An exposed β-sheet poses an awkward chemical problem, because greasy and charged side chains lie side by side on it. A binder has to cover the first kind without stripping water from the second, unless it can supply a polar partner in return. The site considered here, on acylphosphatase from Aminobacterium colombiense, is such a mixed surface, made of strands and neighbouring loops. The binder is a nanobody.

The target sequence is: MKKQVRVLITGHVQGIGFRTSVRRAARRLHVTGWVKNNIDGSVEALFQGELTDVNSLLEWCEKGPFLSCVENVESIWQPLLKEFEDFSIHFE

The starting nanobody is: QVQLQESGGGLVQPGGSLRLSCAASGTDDIILAMGWYRQAPGKERELVASITYRGRPNYAESVEGRFTISRDNVKNTLYLQMNSLKPEDTAMYYCRDTSGSSWGQGTQVTVSS

A model of the two together, with the target as the first chain:
């Protein structure tokens, strides 16, 4: 049964390949959705997938790629609304 | 798109208090983070405070201890309680959904003796 979560990632997380790393990890874990940079320097995402796979991706986000400094990962579970077929990077 | 409407600004003496409000509309989805920004004449717009959906605040050093940000997720309303106001707080104050690109019209705060 698929689950959906909205994610807000704060810290030194932009300009270092975070979004492309998230997309790679999501695809490996069969998680769909999107990731984007917010204007305040945070990274926002929507993850859809099996609970175990989504939790694995959230755990990965707490570490982040090698050059990042992740201060907090906030997750808000919500009803599955629209199913995504892939994982994309949004620019707005 | 999210639409934002600020209110609550005004003229106040140093040491006084004001409470700003920002009503958000135009979306059925959650707004993960919201913030207050301000711009004084001749200066860049700067972050004053932000708050996440779960209530985790972040404050600029110049206002920490004097301002309190809060939000009501049911009403989609953001608040800024401003205490111990100083002339340096004089600015136009703007509300923002941190994921969006649009700004409200702002509400003026003037601190003058």
């Amino acid at each position: 049964m698929k689950k959906q979560v909205r994610v807000l990632i704060t810290g030194h997380v932009q300009g270092i390949g975070f979004r492309t790393s998230v997309r790679r990890a999501a695809r490996r874990l069969h998680v769909t959705g999107w990731v984007k940079n917010n204007i305040d320097g945070s990274v926002e995402a929507l993850f859809q997938g099996e609970l175990t796979d989504v939790n694995s991706l959230l755990e990965w986000c707490e570490k982040g790629p090698f050059l990042s400094c992740v201060e907090n990962v906030e997750s808000i579970w919500q009803p599955l609304l629209k199913e995504f077929e892939d994982f994309s990077i949004h620019f707005e | 798109q999210v639409q934002l409407q600020e209110s609550g600004g005004g003229l106040v003496q140093p040491g006084g208090s004001l409470r700003l409000s920002c009503a958000a509309s135009g979306t059925d989805d959650i707004i993960l983070a919201m913030g207050w920004y301000r711009q004084a004449p001749g200066k860049e717009r700067e972050l004053v405070a932000s708050i996440t959906y779960r209530g985790r605040p972040n404050y600029a050093e110049s206002v920490e201890g004097r301002f309190t940000i809060s939000r009501d997720n049911v009403k989609n309303t953001l608040y800024l309680q401003m205490n111990s106001l100083k002339p340096e707080d004089t600015a136009m104050y703007y509300c923002r959904d941190t994921s969006g690109s649009s700004w409200g019209q702002g509400t003026q705060v003037t601190v003058s003796s």

Residues are numbered sequentially along each chain, with no antibody numbering scheme. All structures and changes in binding described here are computed predictions, and none comes from a laboratory measurement. Each variant is made from, and compared with, the best design so far, called the template.

We begin in the binder's CDR2 loop with Y53H and R54I. Tyr53 and Arg54 both rest on target Ile76 and hydrogen-bond through their backbones to target Glu74. Arg54 also lies against Glu74 and bonds to the backbone of target Ser75. By the model, the variant is less likely to bind. It cannot be placed reliably, so its contacts are unknown. Isoleucine has no polar side chain to offer Ser75, which may matter, but the smaller ring at 53 could also contribute.

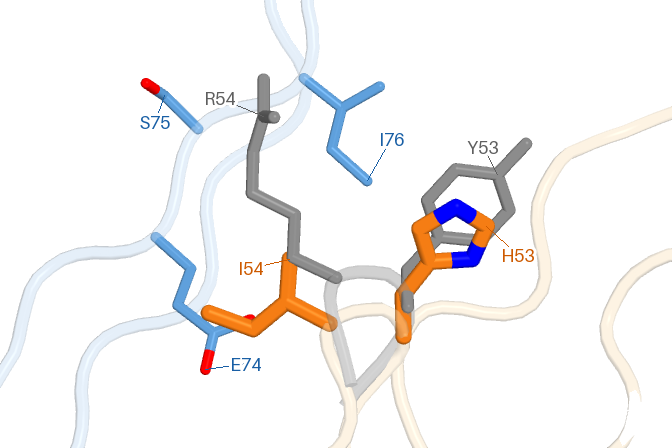
Y53H and R54I beside target Glu74, Ser75 and Ile76, with old side chains in gray, new ones in orange and target residues in blue. Dashes in these pictures mark polar contacts in a single prediction; a bond that most other predictions lack is treated as absent in the text.

The next variant combines L32K in CDR1 with T98S in CDR3. Leu32 lies against target Arg6 and Glu44, and Thr98 against target Asp40. Predicted binding becomes far less likely, with no dependable arrangement of the complex. A lysine might pair with Glu44, but it also brings positive charge close to Arg6. That is a plausible cost, though it cannot be separated from the loss of threonine's methyl group.

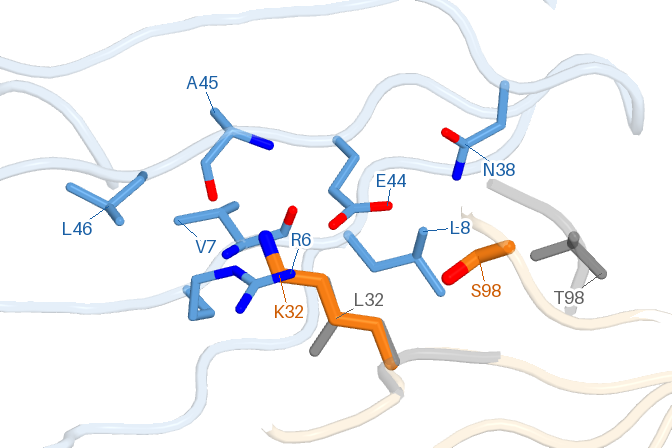
L32K and T98S overlaid on the template's pose, near target Arg6, Leu8, Asn38 and Glu44.

Now take Y53L with S99Y. The binder's Tyr53 contacts target Ile76 and Glu74, while the backbone of Ser99 hydrogen-bonds to target Lys36. The model finds this variant much less likely to bind and settles on no clear placement. A bulky ring may not fit where serine sits, or leucine may cover Ile76 less well than an aromatic ring.

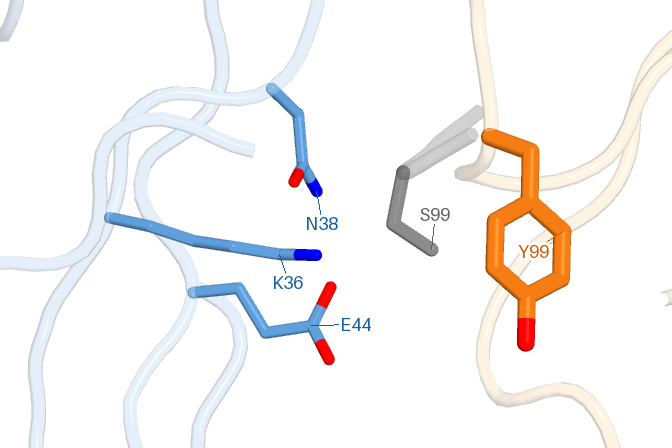
S99Y overlaid on the template's pose, with target Lys36, Asn38 and Glu44.

The mutations S50T and R96Y alter CDR2 and CDR3. Ser50 has no consistent contact with the target, and Arg96 leans on target Ile39, in a loop. This pair is predicted to make binding more likely, and both mutations enter the template. Thr50 now touches target Asp40, Tyr96 keeps the contact with Ile39, and the binder's Thr98 gains one with target Asn38. A closer fit around this loop probably helps, although neither mutation can be credited alone.

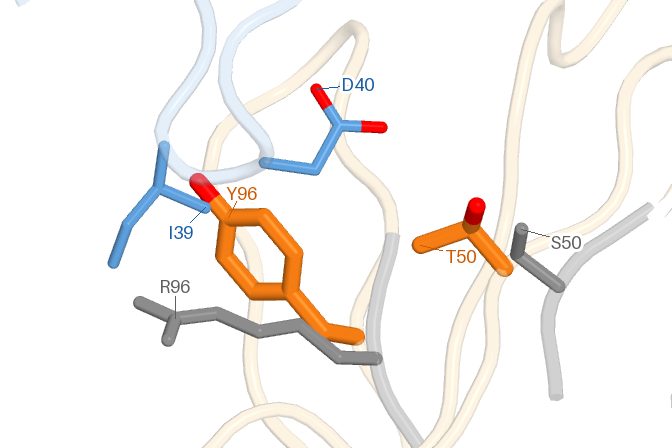
S50T and R96Y next to target Ile39 and Asp40.

On this template, R54Y and S99K remove a positive charge from CDR2 and add one to CDR3. Arg54 runs along target Glu74, Ser75 and Ile76, and Ser99 here hydrogen-bonds to target Glu44 as well as Lys36. The computed likelihood of binding falls sharply, leaving no trustworthy contacts to inspect. Hydrogen bonds depend on distance and direction, so these differently shaped side chains may miss the partners that arginine and serine reach.

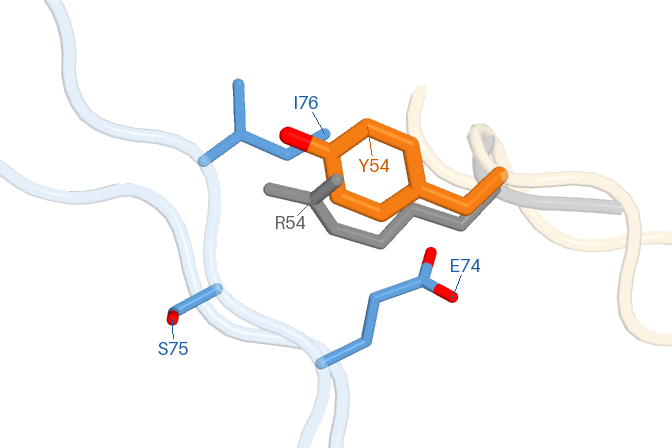
R54Y alongside target Glu74, Ser75 and Ile76.

Y53L appears again, this time with R56H. The binder's Tyr53 sits on target Ile76 with its backbone bonded to Glu74, and Arg56 lies against target Asn72. The variant is far less likely to bind, according to the model, and its position is uncertain. Both variants containing Leu53 fare badly, which suggests that a broad ring suits this position, but each carries another mutation that could be responsible.

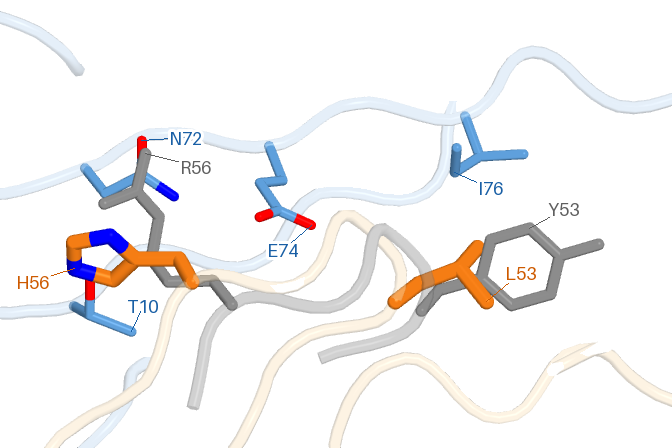
Y53L and R56H with target Thr10, Asn72, Glu74 and Ile76.

Y96K is a single mutation in CDR3, at the tyrosine that rests on target Ile39. The model rates it more likely to bind, so Lys96 is carried forward with Thr50. Lysine also touches Ile39, as its chain of methylene groups allows, and no new contact appears. The gain belongs to this mutation, but the contacts do not explain it, since arginine, tyrosine and lysine all meet the same residue.

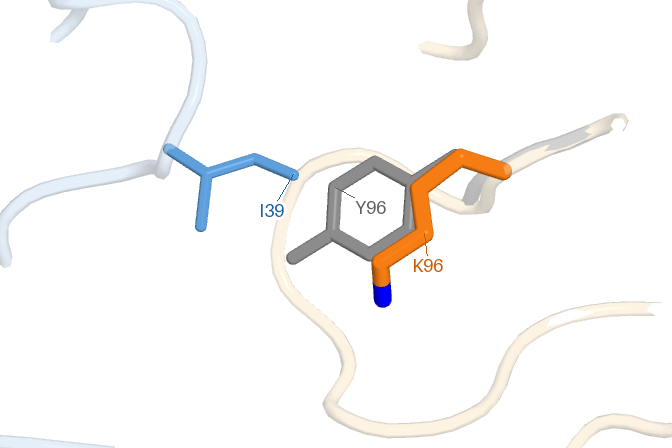
Y96K beside target Ile39.

Consider next I30G with R54F. Ile30, in CDR1, touches target Arg6 and Ile76, while Arg54 engages the target strand from Glu74 to Ile76. Binding is much less likely in the prediction, which yields no reliable complex. Glycine removes a side chain and can loosen a loop, and the phenylalanine ring cannot replace a hydrogen bond to Ser75. Either effect could account for the result.

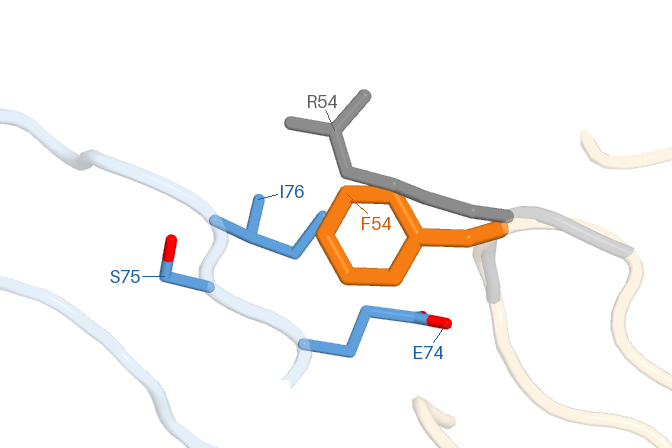
R54F overlaid on the template's pose, with target Glu74, Ser75 and Ile76.

Another variant pairs R54F with D29E. The binder's Asp29 forms a salt bridge with target Arg6 and a hydrogen bond with target Gln78, and Arg54 has the strand contacts just described. Here too the model makes binding far less likely and gives no firm placement. Glutamate keeps the charge but holds it farther out, possibly spoiling the salt bridge. However, Phe54 is shared with the previous variant and might explain both losses.

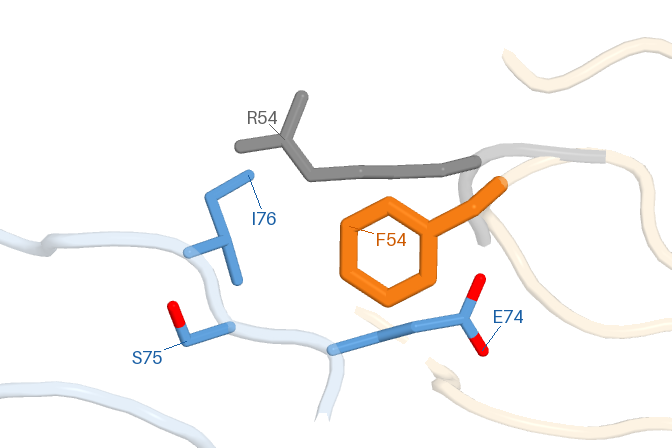
R54F near target Glu74, Ser75 and Ile76.

T52Y changes only Thr52, a CDR2 residue that touches target Leu8 and hydrogen-bonds to target Glu74. The modelled chance of binding drops steeply. No convincing complex remains, but this time the loss can be assigned to one position. Threonine offers a methyl group and a hydroxyl close to the backbone, well matched to neighbouring greasy and acidic residues. Tyrosine probably crowds the site and carries its hydroxyl too far out.

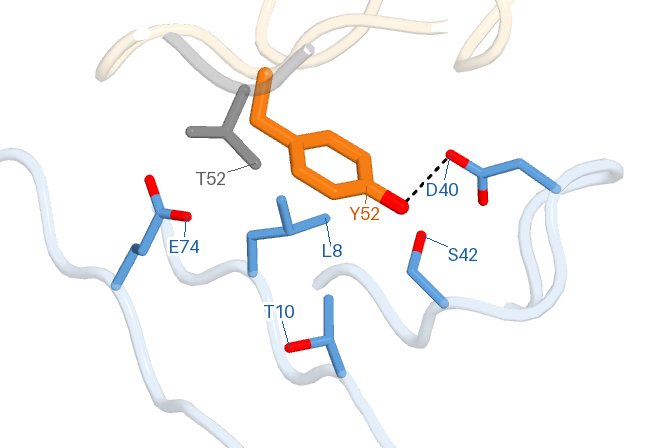
T52Y among target Leu8, Thr10, Asp40, Ser42 and Glu74.

With L32F and T52A, one side chain grows and another shrinks. Leu32 contacts target Arg6 and Glu44, and Thr52 contacts target Leu8 and Glu74. This variant is also much less likely to bind, by the model, and its contacts are unresolved. Alanine lacks the hydroxyl, so smallness alone may not suffice at 52, although a rigid ring at 32 could equally disturb the fit.

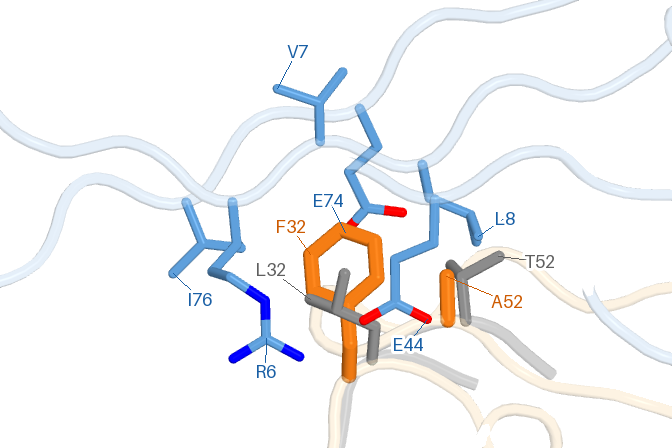
L32F and T52A with target Arg6, Leu8, Glu44, Glu74 and Ile76.

D29L and T52R together make the binder more positive. Asp29 pairs with target Arg6 and bonds to Gln78, while Thr52 meets target Leu8 and Glu74. The prediction is that binding becomes far less likely, with no well-defined docking. Leucine cannot form the salt bridge. Arginine could in principle pair with Glu74, but it may be too long for a space that threonine fills.

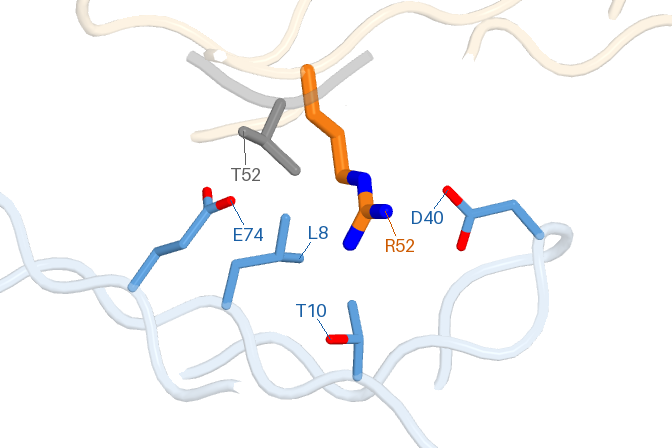
T52R near target Leu8, Thr10, Asp40 and Glu74.

I30Q and T98N introduce amide side chains into CDR1 and CDR3. Ile30 lies on target Arg6 and Ile76, and Thr98 on target Asn38 and Asp40. The model judges the variant more likely to bind, and it becomes the template. Gln30 hydrogen-bonds to target Gln78 and, through its own backbone, to Arg6. Asn98 nestles against target Ile39 and Asp40, bonding to Asp40 and forming a backbone-to-backbone hydrogen bond with Ile39. The binder's Leu32 and Ala33 also come into contact with target Leu8. The new polar contacts may seat the binder more snugly on the sheet, but each mutation's share is unknown.

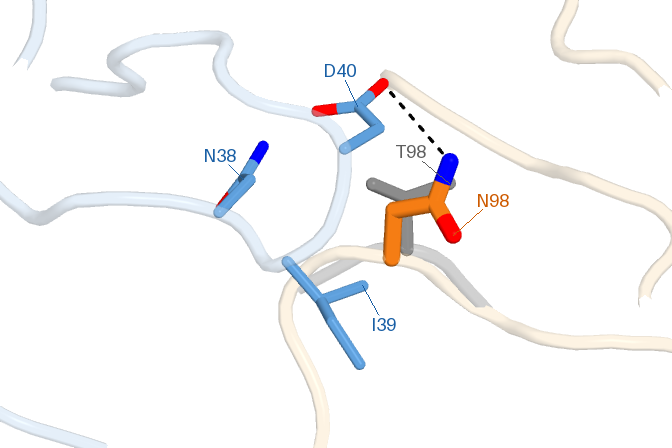
T98N beside target Asn38, Ile39 and Asp40.

T50S with N98L restores the original serine and replaces an amide with a hydrocarbon of similar shape. Thr50 touches target Asp40, and Asn98 contacts and hydrogen-bonds to both Ile39 and Asp40. Binding is predicted to be about as likely as before, so the template stays. Ser50 only grazes Asp40. Leu98 loses the hydrogen bond to Asp40 but keeps the packing and the backbone bond to Ile39. Unless the mutations offset each other, neither the bond to Asp40 nor the methyl group at 50 seems essential here.

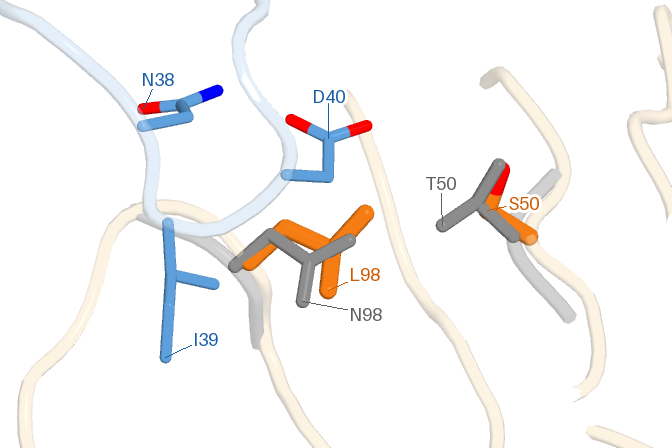
T50S and N98L with target Asn38, Ile39 and Asp40.

Y53F removes just the hydroxyl from the binder's Tyr53, which in this template rests on target Ile76. The modelled likelihood of binding is essentially unchanged, and Tyr53 is retained. Phe53 still covers Ile76, while the binder's Leu32 gains a contact with that residue and Arg54 loses one. The hydroxyl therefore appears dispensable, probably because the ring does the packing.

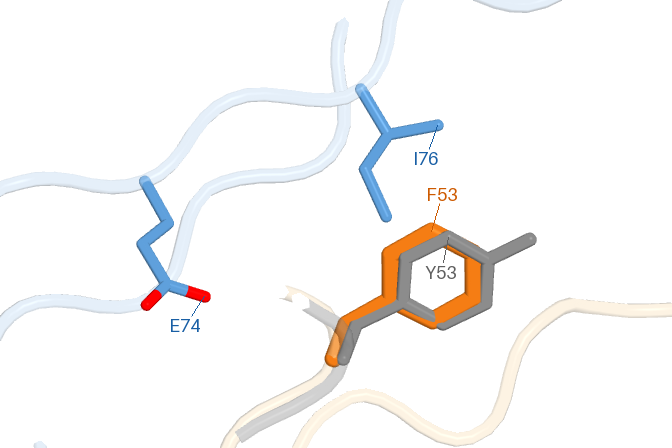
Y53F next to target Glu74 and Ile76.

D29N and L32T both fall in CDR1. Asp29 bonds to target Arg6 and Gln78, and Leu32 now spreads across target Arg6, Val7, Leu8 and Glu44. By the model, this variant is far less likely to bind, and it has no secure placement. Asparagine keeps the shape of aspartate without the charge, and threonine offers less nonpolar surface than leucine. Either change could undermine the contact around Arg6.

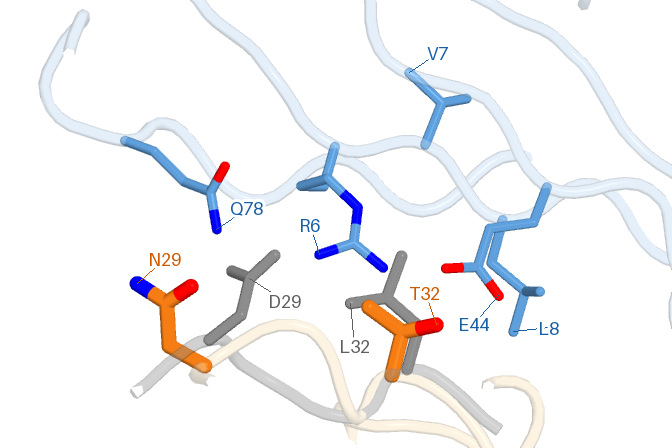
D29N and L32T overlaid on the template's pose, with target Arg6, Val7, Leu8, Glu44 and Gln78.

The best design thus carries I30Q, S50T, R96K and T98N. The model places it confidently and finds it far more likely to bind than the starting nanobody.

Its sequence is: QVQLQESGGGLVQPGGSLRLSCAASGTDDQILAMGWYRQAPGKERELVATITYRGRPNYAESVEGRFTISRDNVKNTLYLQMNSLKPEDTAMYYCKDNSGSSWGQGTQVTVSS

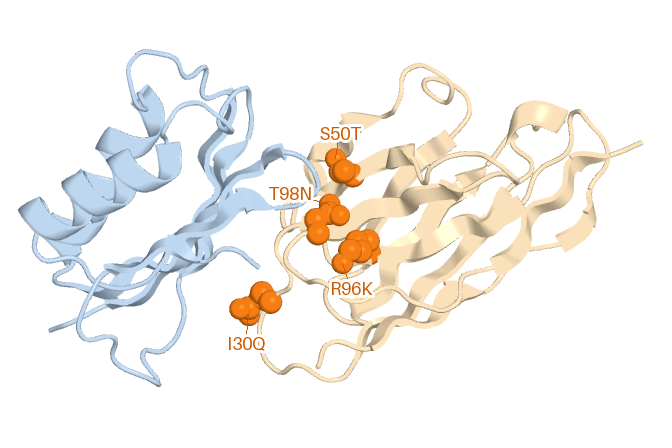
The whole final complex, with the target in pale blue, the binder in pale orange and side chains that differ from the start as orange spheres.

What, then, does this target want from a binder? Around target Arg6, the predictions favor a short acid at binder position 29 for the salt bridge and a leucine at 32, which covers target Leu8 together with the binder's Ala33. Glutamine at 30 suits this region, reaching target Gln78.

Along the target strand from Asn72 to Ile76, they favor a compact, hydroxyl-bearing threonine at binder position 52 and a six-membered aromatic ring at 53. Arginine at 54 reaches the backbone of target Ser75, and arginine at 56 bonds to target Asn72 and forms a salt bridge with Glu74.

At the target's Ile39 and Asp40 loop, the favored residue at binder position 98 packs closely and makes a backbone hydrogen bond, as asparagine and leucine both do. The binder's Thr50 and framework Trp103 add packing, and its small Ser99 bonds to nearby target Lys36. Lysine is preferred at 96, although it is not among the final design's steady contacts.

The predictions argue most directly against a large ring at 52. They also discourage replacing the binder's Asp29, Leu32 or Arg54, or enlarging Ser99, though that evidence comes entirely from paired mutations. The designs they favor keep those residues in place and refine the contacts with the target's loops.